Reading a nanobody interface on a zinc ribbon protein

The target is a putative zinc ribbon domain-containing protein from Methanomicrobiaceae, possibly just one domain of it. The binder is a 118-residue nanobody, numbered sequentially rather than by an antibody scheme.

Target sequence: MNEQNEELFCQSCGIRIKSSDEQGTEKDGSKSPHYCSYCYMRGEFLQADITVNEMIELSAVKANKINVMPYDEAKKLNSVVIPGLKRWRE

Starting design: EVQLQASGGGLVQPGGSLRLSCAASGITDSISVMSWYRQAPGKQREVVATINSDGEIVYQDSVEGRFTISRDMAKNTVYLQMNSLKPEDTAVYFCNALGNGDGGIGYWGQGTQVTVSS

In silico complex, binder last:
């Protein structure tokens, strides 16, 4: 992280990417500047056919599983955040 | 250079009110989401209110009905009106801005201390 003013947020599922281990990878194996390892590896989305609504649900399950936020709160937050992320804007 | 400046914190008695503001500058693209987070001593930073570019708003359950987020889109400024404050609201409050164009970088402001003391 650069000077504690900046954090990466996964542009697919919205989670905070806290270390390079959580970054996804591009086709050449380099770290993704946009996506986390749970969503994106070797240049490909791991669940390529998922809808934005399904991602809202999946990300809320993940946030609850890692004790970031209760599921219902995460789902509400995801509904206003995830549709605007890079993966879903087009 | 991206700069976010949060202000408006202070010491208040329970039941009191404070209004926080946070202005963002230096962001070259539009801001898709602005949020207020807070961090109490010994705890992780948690989101308390979020507003997106369409004006959709979400609150953490513990503050809903007491806090109101608003945004001046022309000024890239977010506000947090905090009413009916409780001791458990004591924390450093941070604003966060998520830009559209830089691939998911969330920019953090300097925090402003809110202390609710009986």
């Amino acid at each position: 992280m650069n000077e504690q003013n900046e954090e990466l947020f996964c542009q697919s599922c919205g989670i905070r990417i806290k270390s390079s281990d959580e970054q996804g990878t591009e086709k050449d194996g380099s770290k993704s500047p946009h996506y986390c390892s749970y969503c994106y590896m070797r240049g490909e989305f791991l669940q390529a056919d998922i809808t934005v609504n399904e991602m809202i649900e999946l990300s809320a399950v993940k946030a609850n599983k890692i004790n970031v936020m209760p599921y219902d709160e995460a789902k509400k937050l995801n509904s206003v955040v995830i549709p605007g992320l890079k993966r879903w804007r087009e | 250079e991206v700069q976010l400046q949060a202000s408006g914190g202070g010491l208040v008695q329970p039941g009191g009110s404070l209004r926080l503001s946070c202005a963002a500058s230096g962001i070259t693209d539009s801001i898709s989401v602005m949020s207020w987070y807070r961090q109490a001593p010994g705890k992780q930073r948690e989101v308390v209110a979020t507003i997106n570019s369409d004006g959709e708003i979400v609150y953490q359950d513990s503050v809903e009905g007491r806090f109101t987020i608003s945004r001046d889109m022309a000024k890239n400024t977010v506000y947090l009106q905090m009413n009916s404050l409780k001791p458990e609201d004591t924390a450093v409050y941070f604003c966060n801005a998520l830009g559209n164009g830089d691939g998911g970088i969330g920019y953090w402001g300097q925090g402003t201390q809110v202390t609710v003391s009986s």

The starting design sits on two patches. Its CDR3 and the framework residue Trp108 run alongside the target's Asn5 to Phe9, forming backbone hydrogen bonds like a neighboring strand. Its Val33, Thr50, Asn52, Glu56 and Val58 meet a helical patch comprising the target's Lys76, Leu77, Val80 and Val81, while its Asp61 forms a salt bridge with Lys76.

Every structure and outcome here is a computed prediction, with no affinity measurement behind it. Each variant is made from, and compared with, the best design so far, called the parent. Mutated residues are always the binder's, and the residues they touch are the target's.

1. Problem: Glu56 rests on Val80, Val58 on Lys76, Leu77 and Val80, and Tyr107 on Glu6, while Gly106 shares a backbone hydrogen bond with Glu7. What do E56R, V58T, G106D and Y107S do together? Solution: Predicted affinity is far lower, and no reliable pose emerges. Both patches change at once, so no single mutation can be blamed.

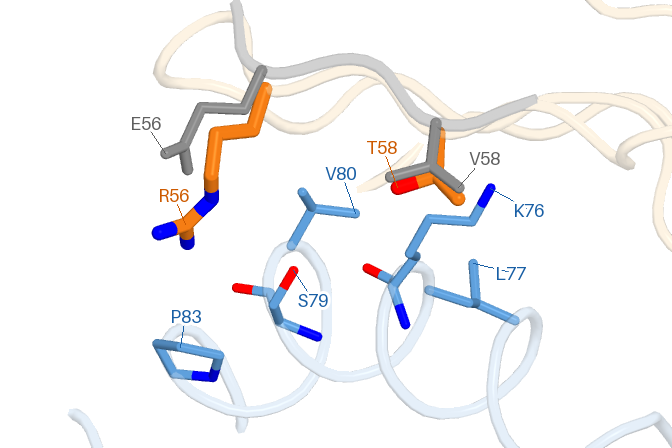
V58T and E56R near the target's Lys76, Leu77 and Val80, overlaid on the parent's pose, with old side chains gray, new ones orange and target residues blue. Only one of the repeated predictions is pictured each time, with dashes for its possible hydrogen bonds; the text follows the consensus of the predictions, so the two can differ.

2. Problem: The backbone of Asn100 hydrogen-bonds to Arg89, and Tyr107 lies against Glu6. How does N100Q with Y107N fare? Solution: The variant has much lower predicted affinity and an uncertain placement. Losing the aromatic ring at 107 may contribute, though the longer amide at 100 could too.

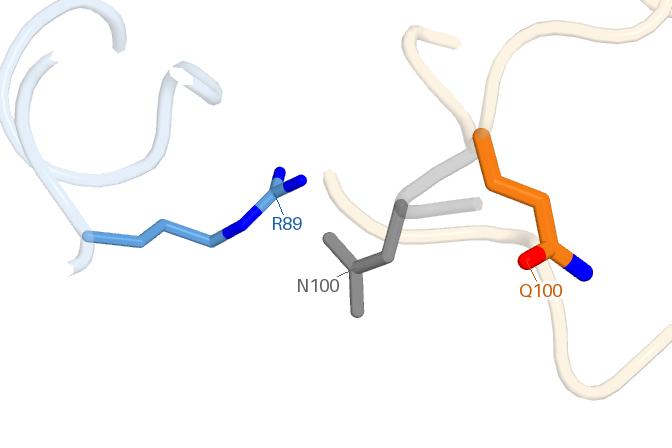
N100Q beside the target's Arg89, overlaid on the parent's pose.

3. Problem: Val33 touches Val81, and Gly104 pairs its backbone with that of Phe9. What follows from V33L and G104W? Solution: Predicted affinity falls steeply, with no dependable pose. Both side chains grow, and tryptophan in particular may be hard to fit where two backbones meet.

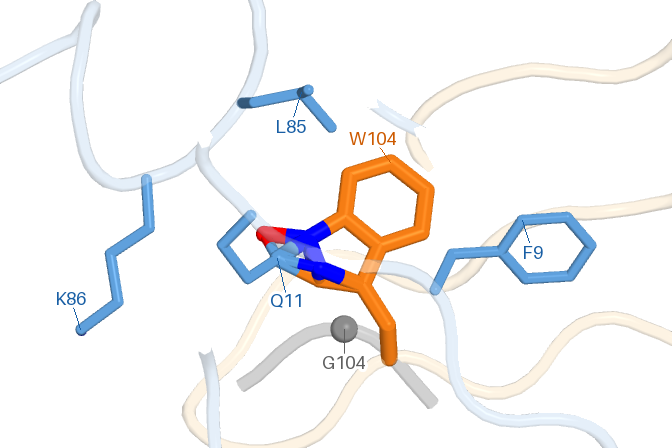
G104W with the target's Phe9, Gln11, Leu85 and Lys86.

4. Problem: Gly104 holds that backbone hydrogen bond to Phe9. What does G104A do alone? Solution: Predicted affinity is lower. Ala104 leans on Gln11, and the bond to Phe9 is no longer seen. The binder's Asp102 gains a hydrogen bond to His34 and a salt bridge with Lys86, yet these evidently do not compensate. In this parent, the added methyl group may shift the loop.

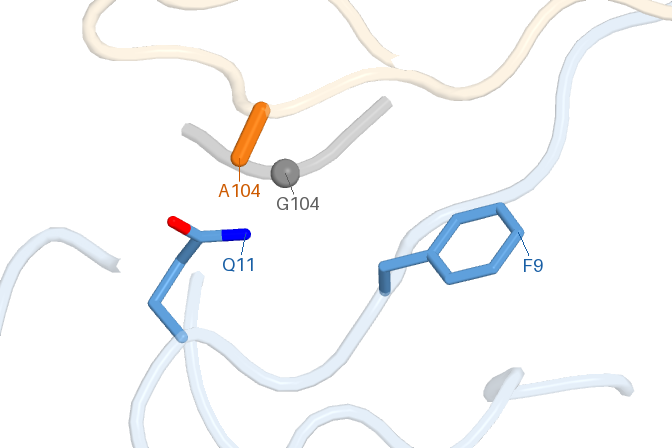
G104A beside the target's Phe9 and Gln11.

5. Problem: Gly99 in CDR3 has no lasting contact with the target. How does G99A compare? Solution: Predicted affinity is essentially unchanged, and the parent is retained. Ala99 also stays clear of the target, which probably explains the tolerance. Elsewhere, the binder's Thr50 and Asn52 take over from Glu56 against Val80.

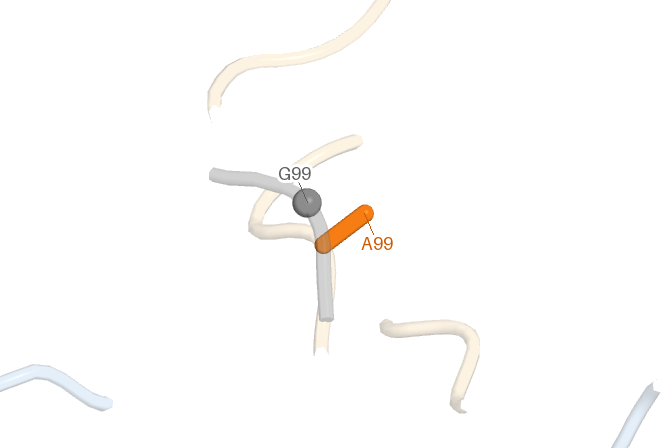
G99A, with no target residue near enough to be drawn.

6. Problem: Leu98 sits against Phe9, while the backbones of Asn100, Gly104 and Gly106 bond to Arg89, Phe9 and Glu7, respectively. What comes of L98T, N100S, G104S and G106H? Solution: This combination is far lower in predicted affinity and cannot be placed with confidence. Less hydrophobic cover for Phe9 and new side chains along the paired strand are both possible causes.

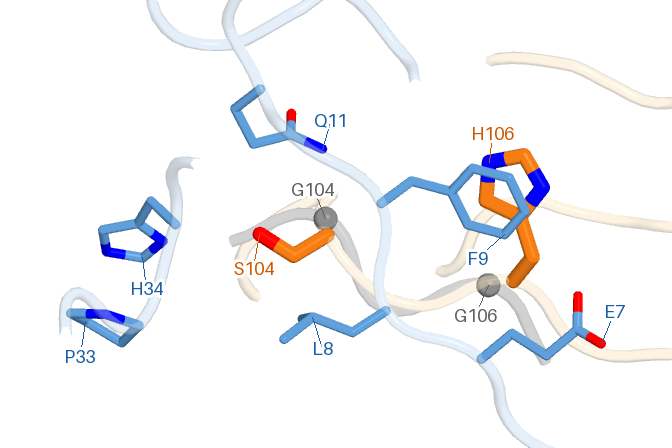
G104S and G106H along the target's Glu7, Leu8, Phe9 and Gln11.

7. Problem: Leu98 and Gly104 engage Phe9, Gly106 bonds to Glu7, and Tyr107 touches Glu6. What is the effect of L98F, G104E, G106F and Y107F? Solution: Predicted affinity drops sharply, leaving no trustworthy pose. Aromatic rings can pair well with phenylalanine, but these rings, together with a glutamate, may crowd the strand.

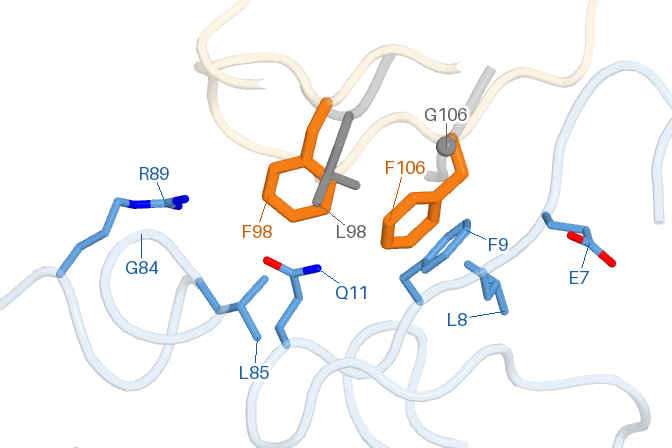
G106F and L98F around the target's Glu7, Phe9 and Leu85, overlaid on the parent's pose.

8. Problem: Asn96 grazes Phe9, Ile105 and Tyr107 rest on Glu6, and Gly106 bonds to Glu7. How do N96Y, I105F, G106E and Y107H work out? Solution: The result is a far lower predicted affinity. Tyr96 and Phe105 make no steady contact, and His107 only brushes Glu6. Glu106 reaches Phe9, but it loses the backbone bond and puts negative charge near Glu7. Repulsion and a loosened strand are plausible explanations.

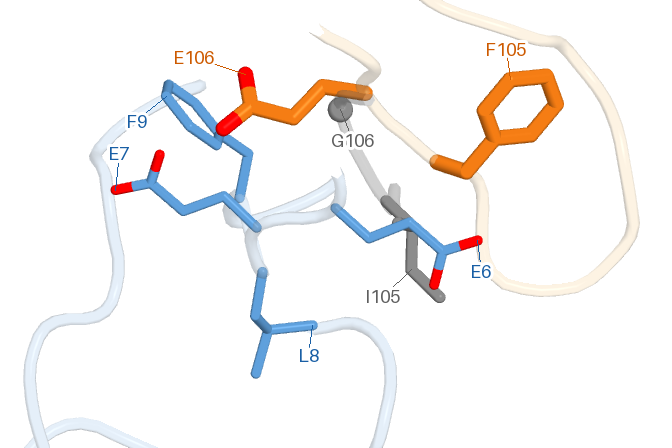
G106E and I105F beside the target's Glu6, Glu7, Leu8 and Phe9.

9. Problem: Tyr59 lightly touches Lys76, and Leu98 lies against Phe9. What happens with Y59G and L98S? Solution: Predicted affinity is much lower, and the pose is unresolved. Serine offers Phe9 little hydrophobic surface, and glycine may loosen the binder's own strand at 59; either could be responsible.

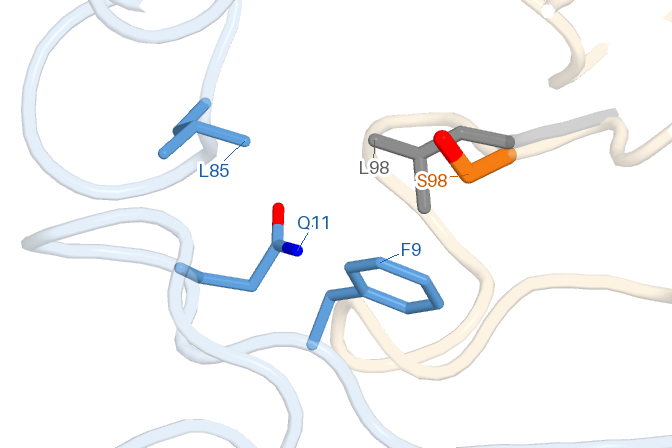
L98S near the target's Phe9, Gln11 and Leu85, overlaid on the parent's pose.

10. Problem: Val58 meets Lys76, Leu77 and Val80, Tyr59 skims Lys76, and Leu98 and Gly104 engage Phe9. Where do V58I, Y59R, L98I and G104V lead? Solution: They give far lower predicted affinity and no convincing pose. Side chains that branch close to the backbone, at 98 and 104, may fit poorly around Phe9, but the CDR2 mutations cannot be ruled out.

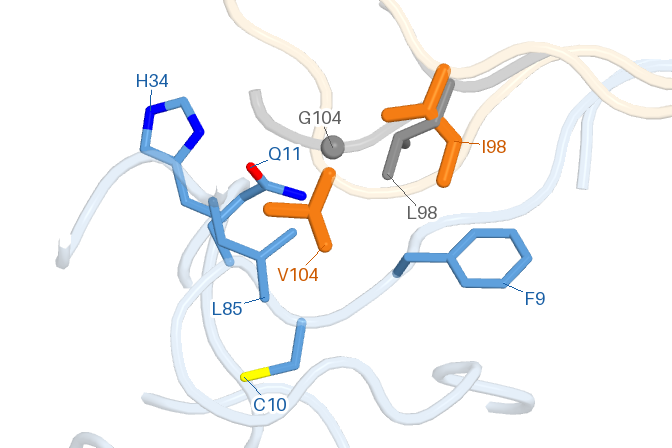
G104V and L98I near the target's Phe9, Gln11 and Leu85, overlaid on the parent's pose.

11. Problem: Glu56 rests on the hydrophobic Val80. What does E56F do? Solution: Predicted affinity is lower. Phe56 makes only glancing contact with Val80, which the binder's Thr50 and Asn52 now cover, and its Asp61 stops resting on Glu73. The ring apparently finds little to bury itself against.

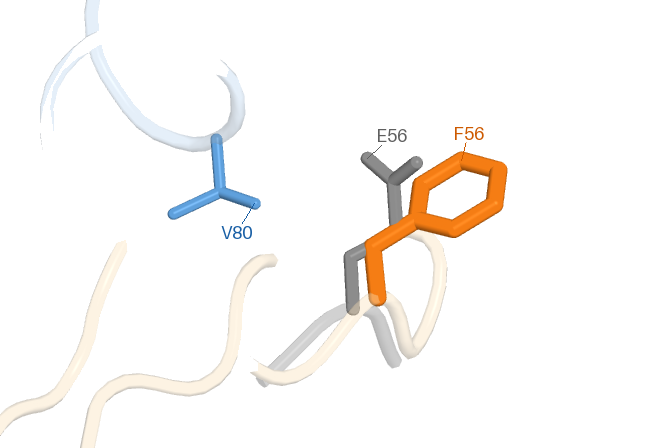
E56F next to the target's Val80.

12. Problem: Gly106 bonds to the backbone of Glu7, and Tyr107 lies on Glu6. How does the pair G106Q and Y107R perform? Solution: Predicted affinity comes out lower. Gln106 keeps the backbone bond and adds contact with Phe9, while Arg107 stays against Glu6 and forms a salt bridge with it. These contacts look favorable and do not explain the decline.

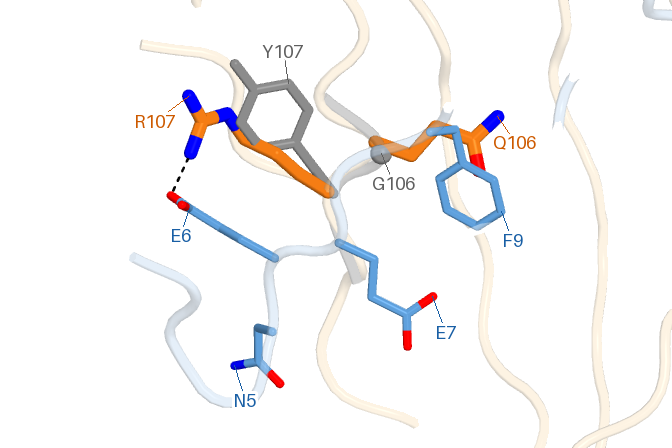
G106Q and Y107R with the target's Asn5, Glu6, Glu7 and Phe9.

13. Problem: Asn96 just reaches Phe9, and Gly106 pairs with Glu7. What do N96W and G106V bring? Solution: A large fall in predicted affinity follows, with no settled pose. The extra bulk may compete for room beside Phe9, although the two mutations cannot be separated.

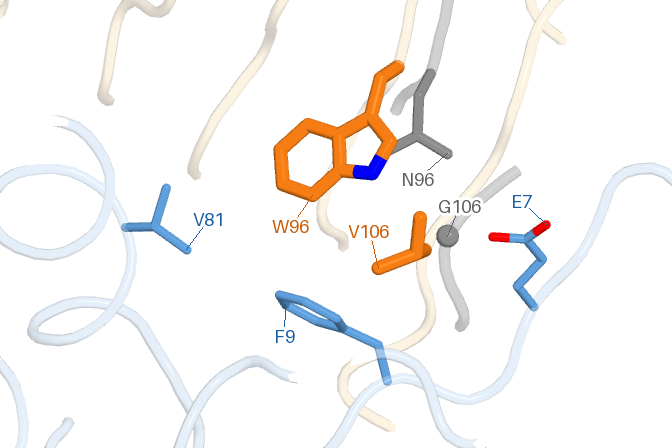
G106V and N96W near the target's Glu7, Phe9 and Val81.

14. Problem: Asn96 grazes Phe9, and Gly103 lightly touches Phe9, Gln11, Pro33 and His34. What results from N96S and G103V? Solution: The variant is lower in predicted affinity. Ser96 has no steady contact, and Val103 only brushes Leu8, Pro33 and His34. Contacts also reshuffle on the helical patch. Valine seems to add bulk without gaining a firm seat, though the serine may share the cost.

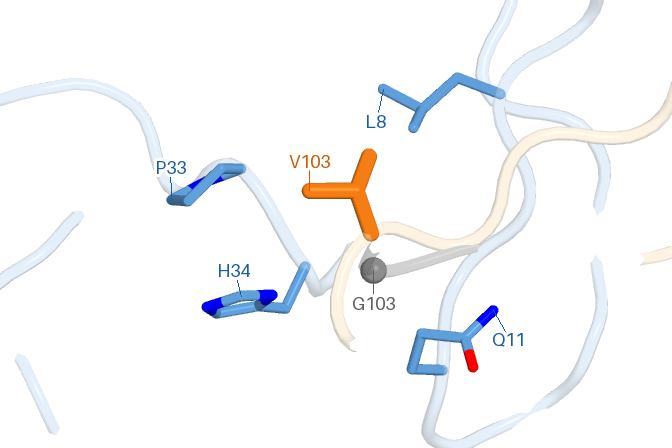
G103V among the target's Leu8, Gln11, Pro33 and His34.

15. Problem: Gly103 has only those light contacts with Phe9, Gln11, Pro33 and His34. What does G103P do alone? Solution: Predicted affinity is higher, and this variant becomes the parent. Pro103 settles against Leu8. Its ring supplies hydrophobic surface and probably stiffens the glycine-rich loop in a useful shape. Elsewhere, the binder's Gln44 and Tyr59 gain hydrogen bonds to Asn67 and Lys76, respectively, and its Asp61 loses one to Glu73.

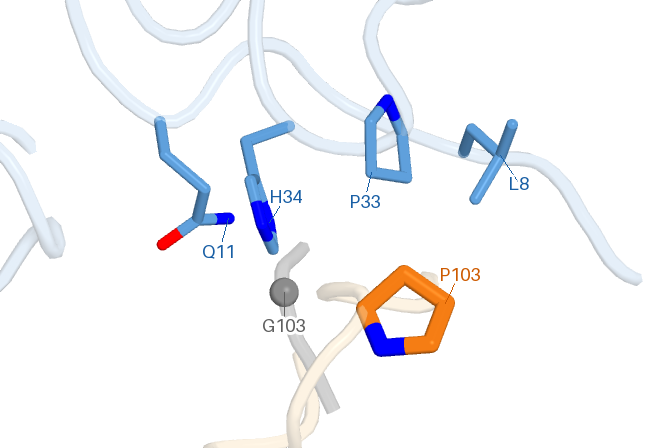
G103P among the target's Leu8, Gln11, Pro33 and His34.

16. Problem: Val58 touches Lys76 and Val80, the backbones of Tyr59 and Gly104 bond to Lys76 and Phe9, and Ile105 rests on Glu6. How do V58K, Y59V, G104K and I105Y fare? Solution: Predicted affinity is far below the parent's, and the placement is unreliable. Lys58 might repel the target's Lys76, and the larger CDR3 side chains might disturb the strand pairing.

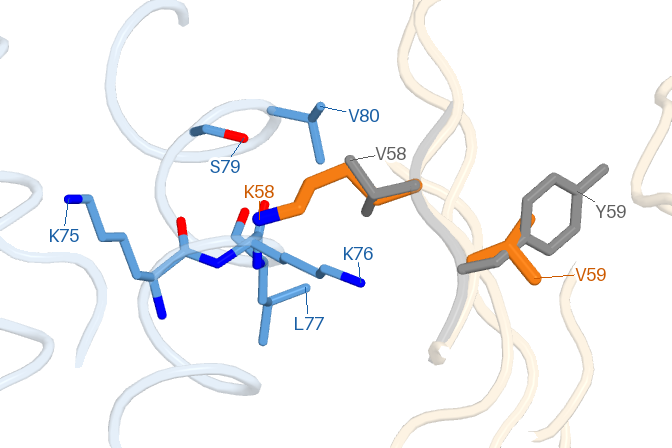
V58K and Y59V by the target's Lys76, Leu77 and Val80, overlaid on the parent's pose.

17. Problem: Tyr107 lies against the acidic Glu6. What is the outcome of Y107K? Solution: Predicted affinity is lower. Lys107 keeps the contact and adds a salt bridge, but the binder's Gln44 and Tyr59 lose their hydrogen bonds to the target. As with arginine in variant 12, an exposed charge pair may be worth less than the tyrosine ring it replaces.

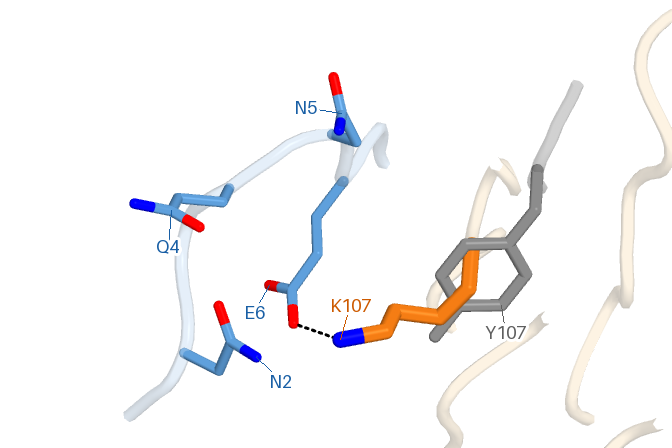
Y107K near the target's Gln4, Asn5 and Glu6.

18. Problem: Ser32 in CDR1 has no steady contact, and Gly104 bonds to the backbone of Phe9. What do S32N and G104A do together? Solution: They give higher predicted affinity, and both are carried forward. Asn32 grazes Gly84. Ala104 presses against Phe9, though its backbone bond is not seen, and the binder's Pro103 gains contact with the target's Pro33. G104A alone was unfavorable in variant 4, so either Pro103 now positions the methyl group better or Asn32 supplies the gain.

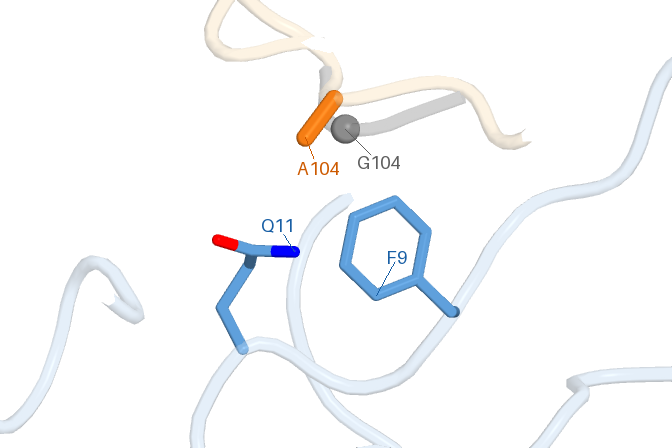
G104A against the target's Phe9 and Gln11.

19. Problem: Asp54 has no steady contact, Gly99 skims Phe9, Asn100 hydrogen-bonds to Arg89, and Asp102 to His34. What follows from D54A, G99A, N100L and D102G? Solution: Predicted affinity is higher, and all four are kept. Neither alanine holds a contact, and Leu100 lightly touches Gln11, Gly84, Leu85 and Arg89. The backbone of Gly102 bonds to Gln11 and His34, while the binder's Asn32 now bonds to the backbone of Val81 and rests on Gly84. Glycine may let the loop turn closer to the target, but no single mutation can take the credit.

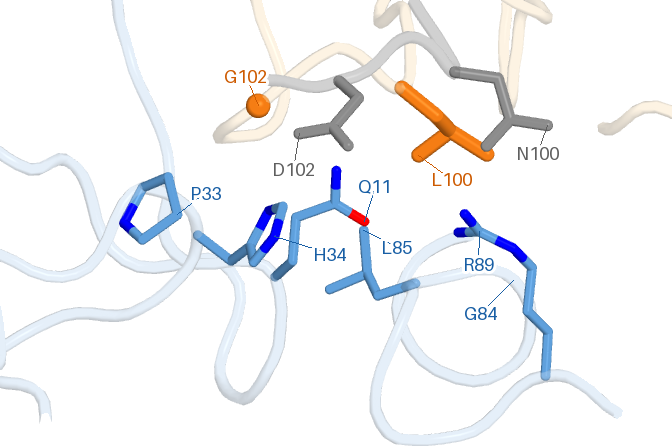
D102G and N100L near the target's Gln11, His34, Leu85 and Arg89.

Variant 19 is the best design overall, with a confidently modelled interface and far higher predicted affinity than the start. It carries S32N, D54A, G99A, N100L, D102G, G103P and G104A.

Final design: EVQLQASGGGLVQPGGSLRLSCAASGITDSINVMSWYRQAPGKQREVVATINSAGEIVYQDSVEGRFTISRDMAKNTVYLQMNSLKPEDTAVYFCNALALGGPAIGYWGQGTQVTVSS

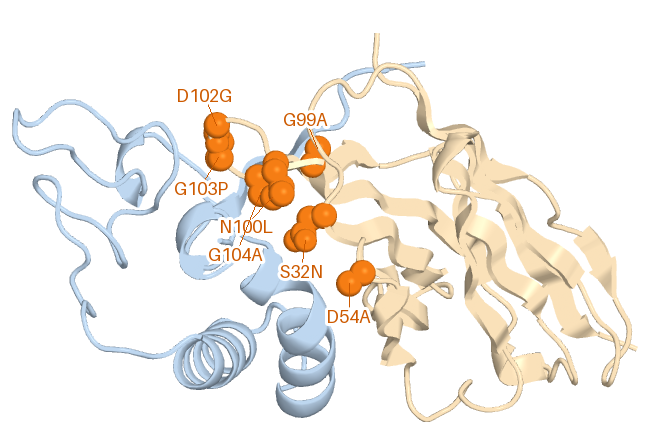
The whole final complex, with the target pale blue, the binder pale orange and side chains that differ from the start as orange spheres.

The predictions favor a binder that pairs with the target's strand through its backbone. In the final design, the binder's Ala104, Gly106 and Trp108 bond to Phe9, Glu7 and Asn5, respectively, and its Gly101 and Gly102 reach Gln11. Small residues suit 102, 104 and 106, with alanine at 104 favored only alongside Pro103 and Asn32. Proline at 103, against Leu8, is the one gain isolated by a single mutation. Leu98 against Phe9, and Ile105 and Tyr107 against Glu6, are worth keeping, although only 107 was tested alone.

On the helical patch, the predictions favor the binder's compact Val33, Thr50 and Val58 against Leu77, Val80 and Val81, the amides of Asn32 and Asn52 for bonding to the target's backbone, and acidic Asp61 opposite Lys76. They disfavor phenylalanine at 56, positive charge in place of Tyr107, and combinations that put anything larger than alanine at 104 or replace Gly106, including with an acid beside the target's Glu7.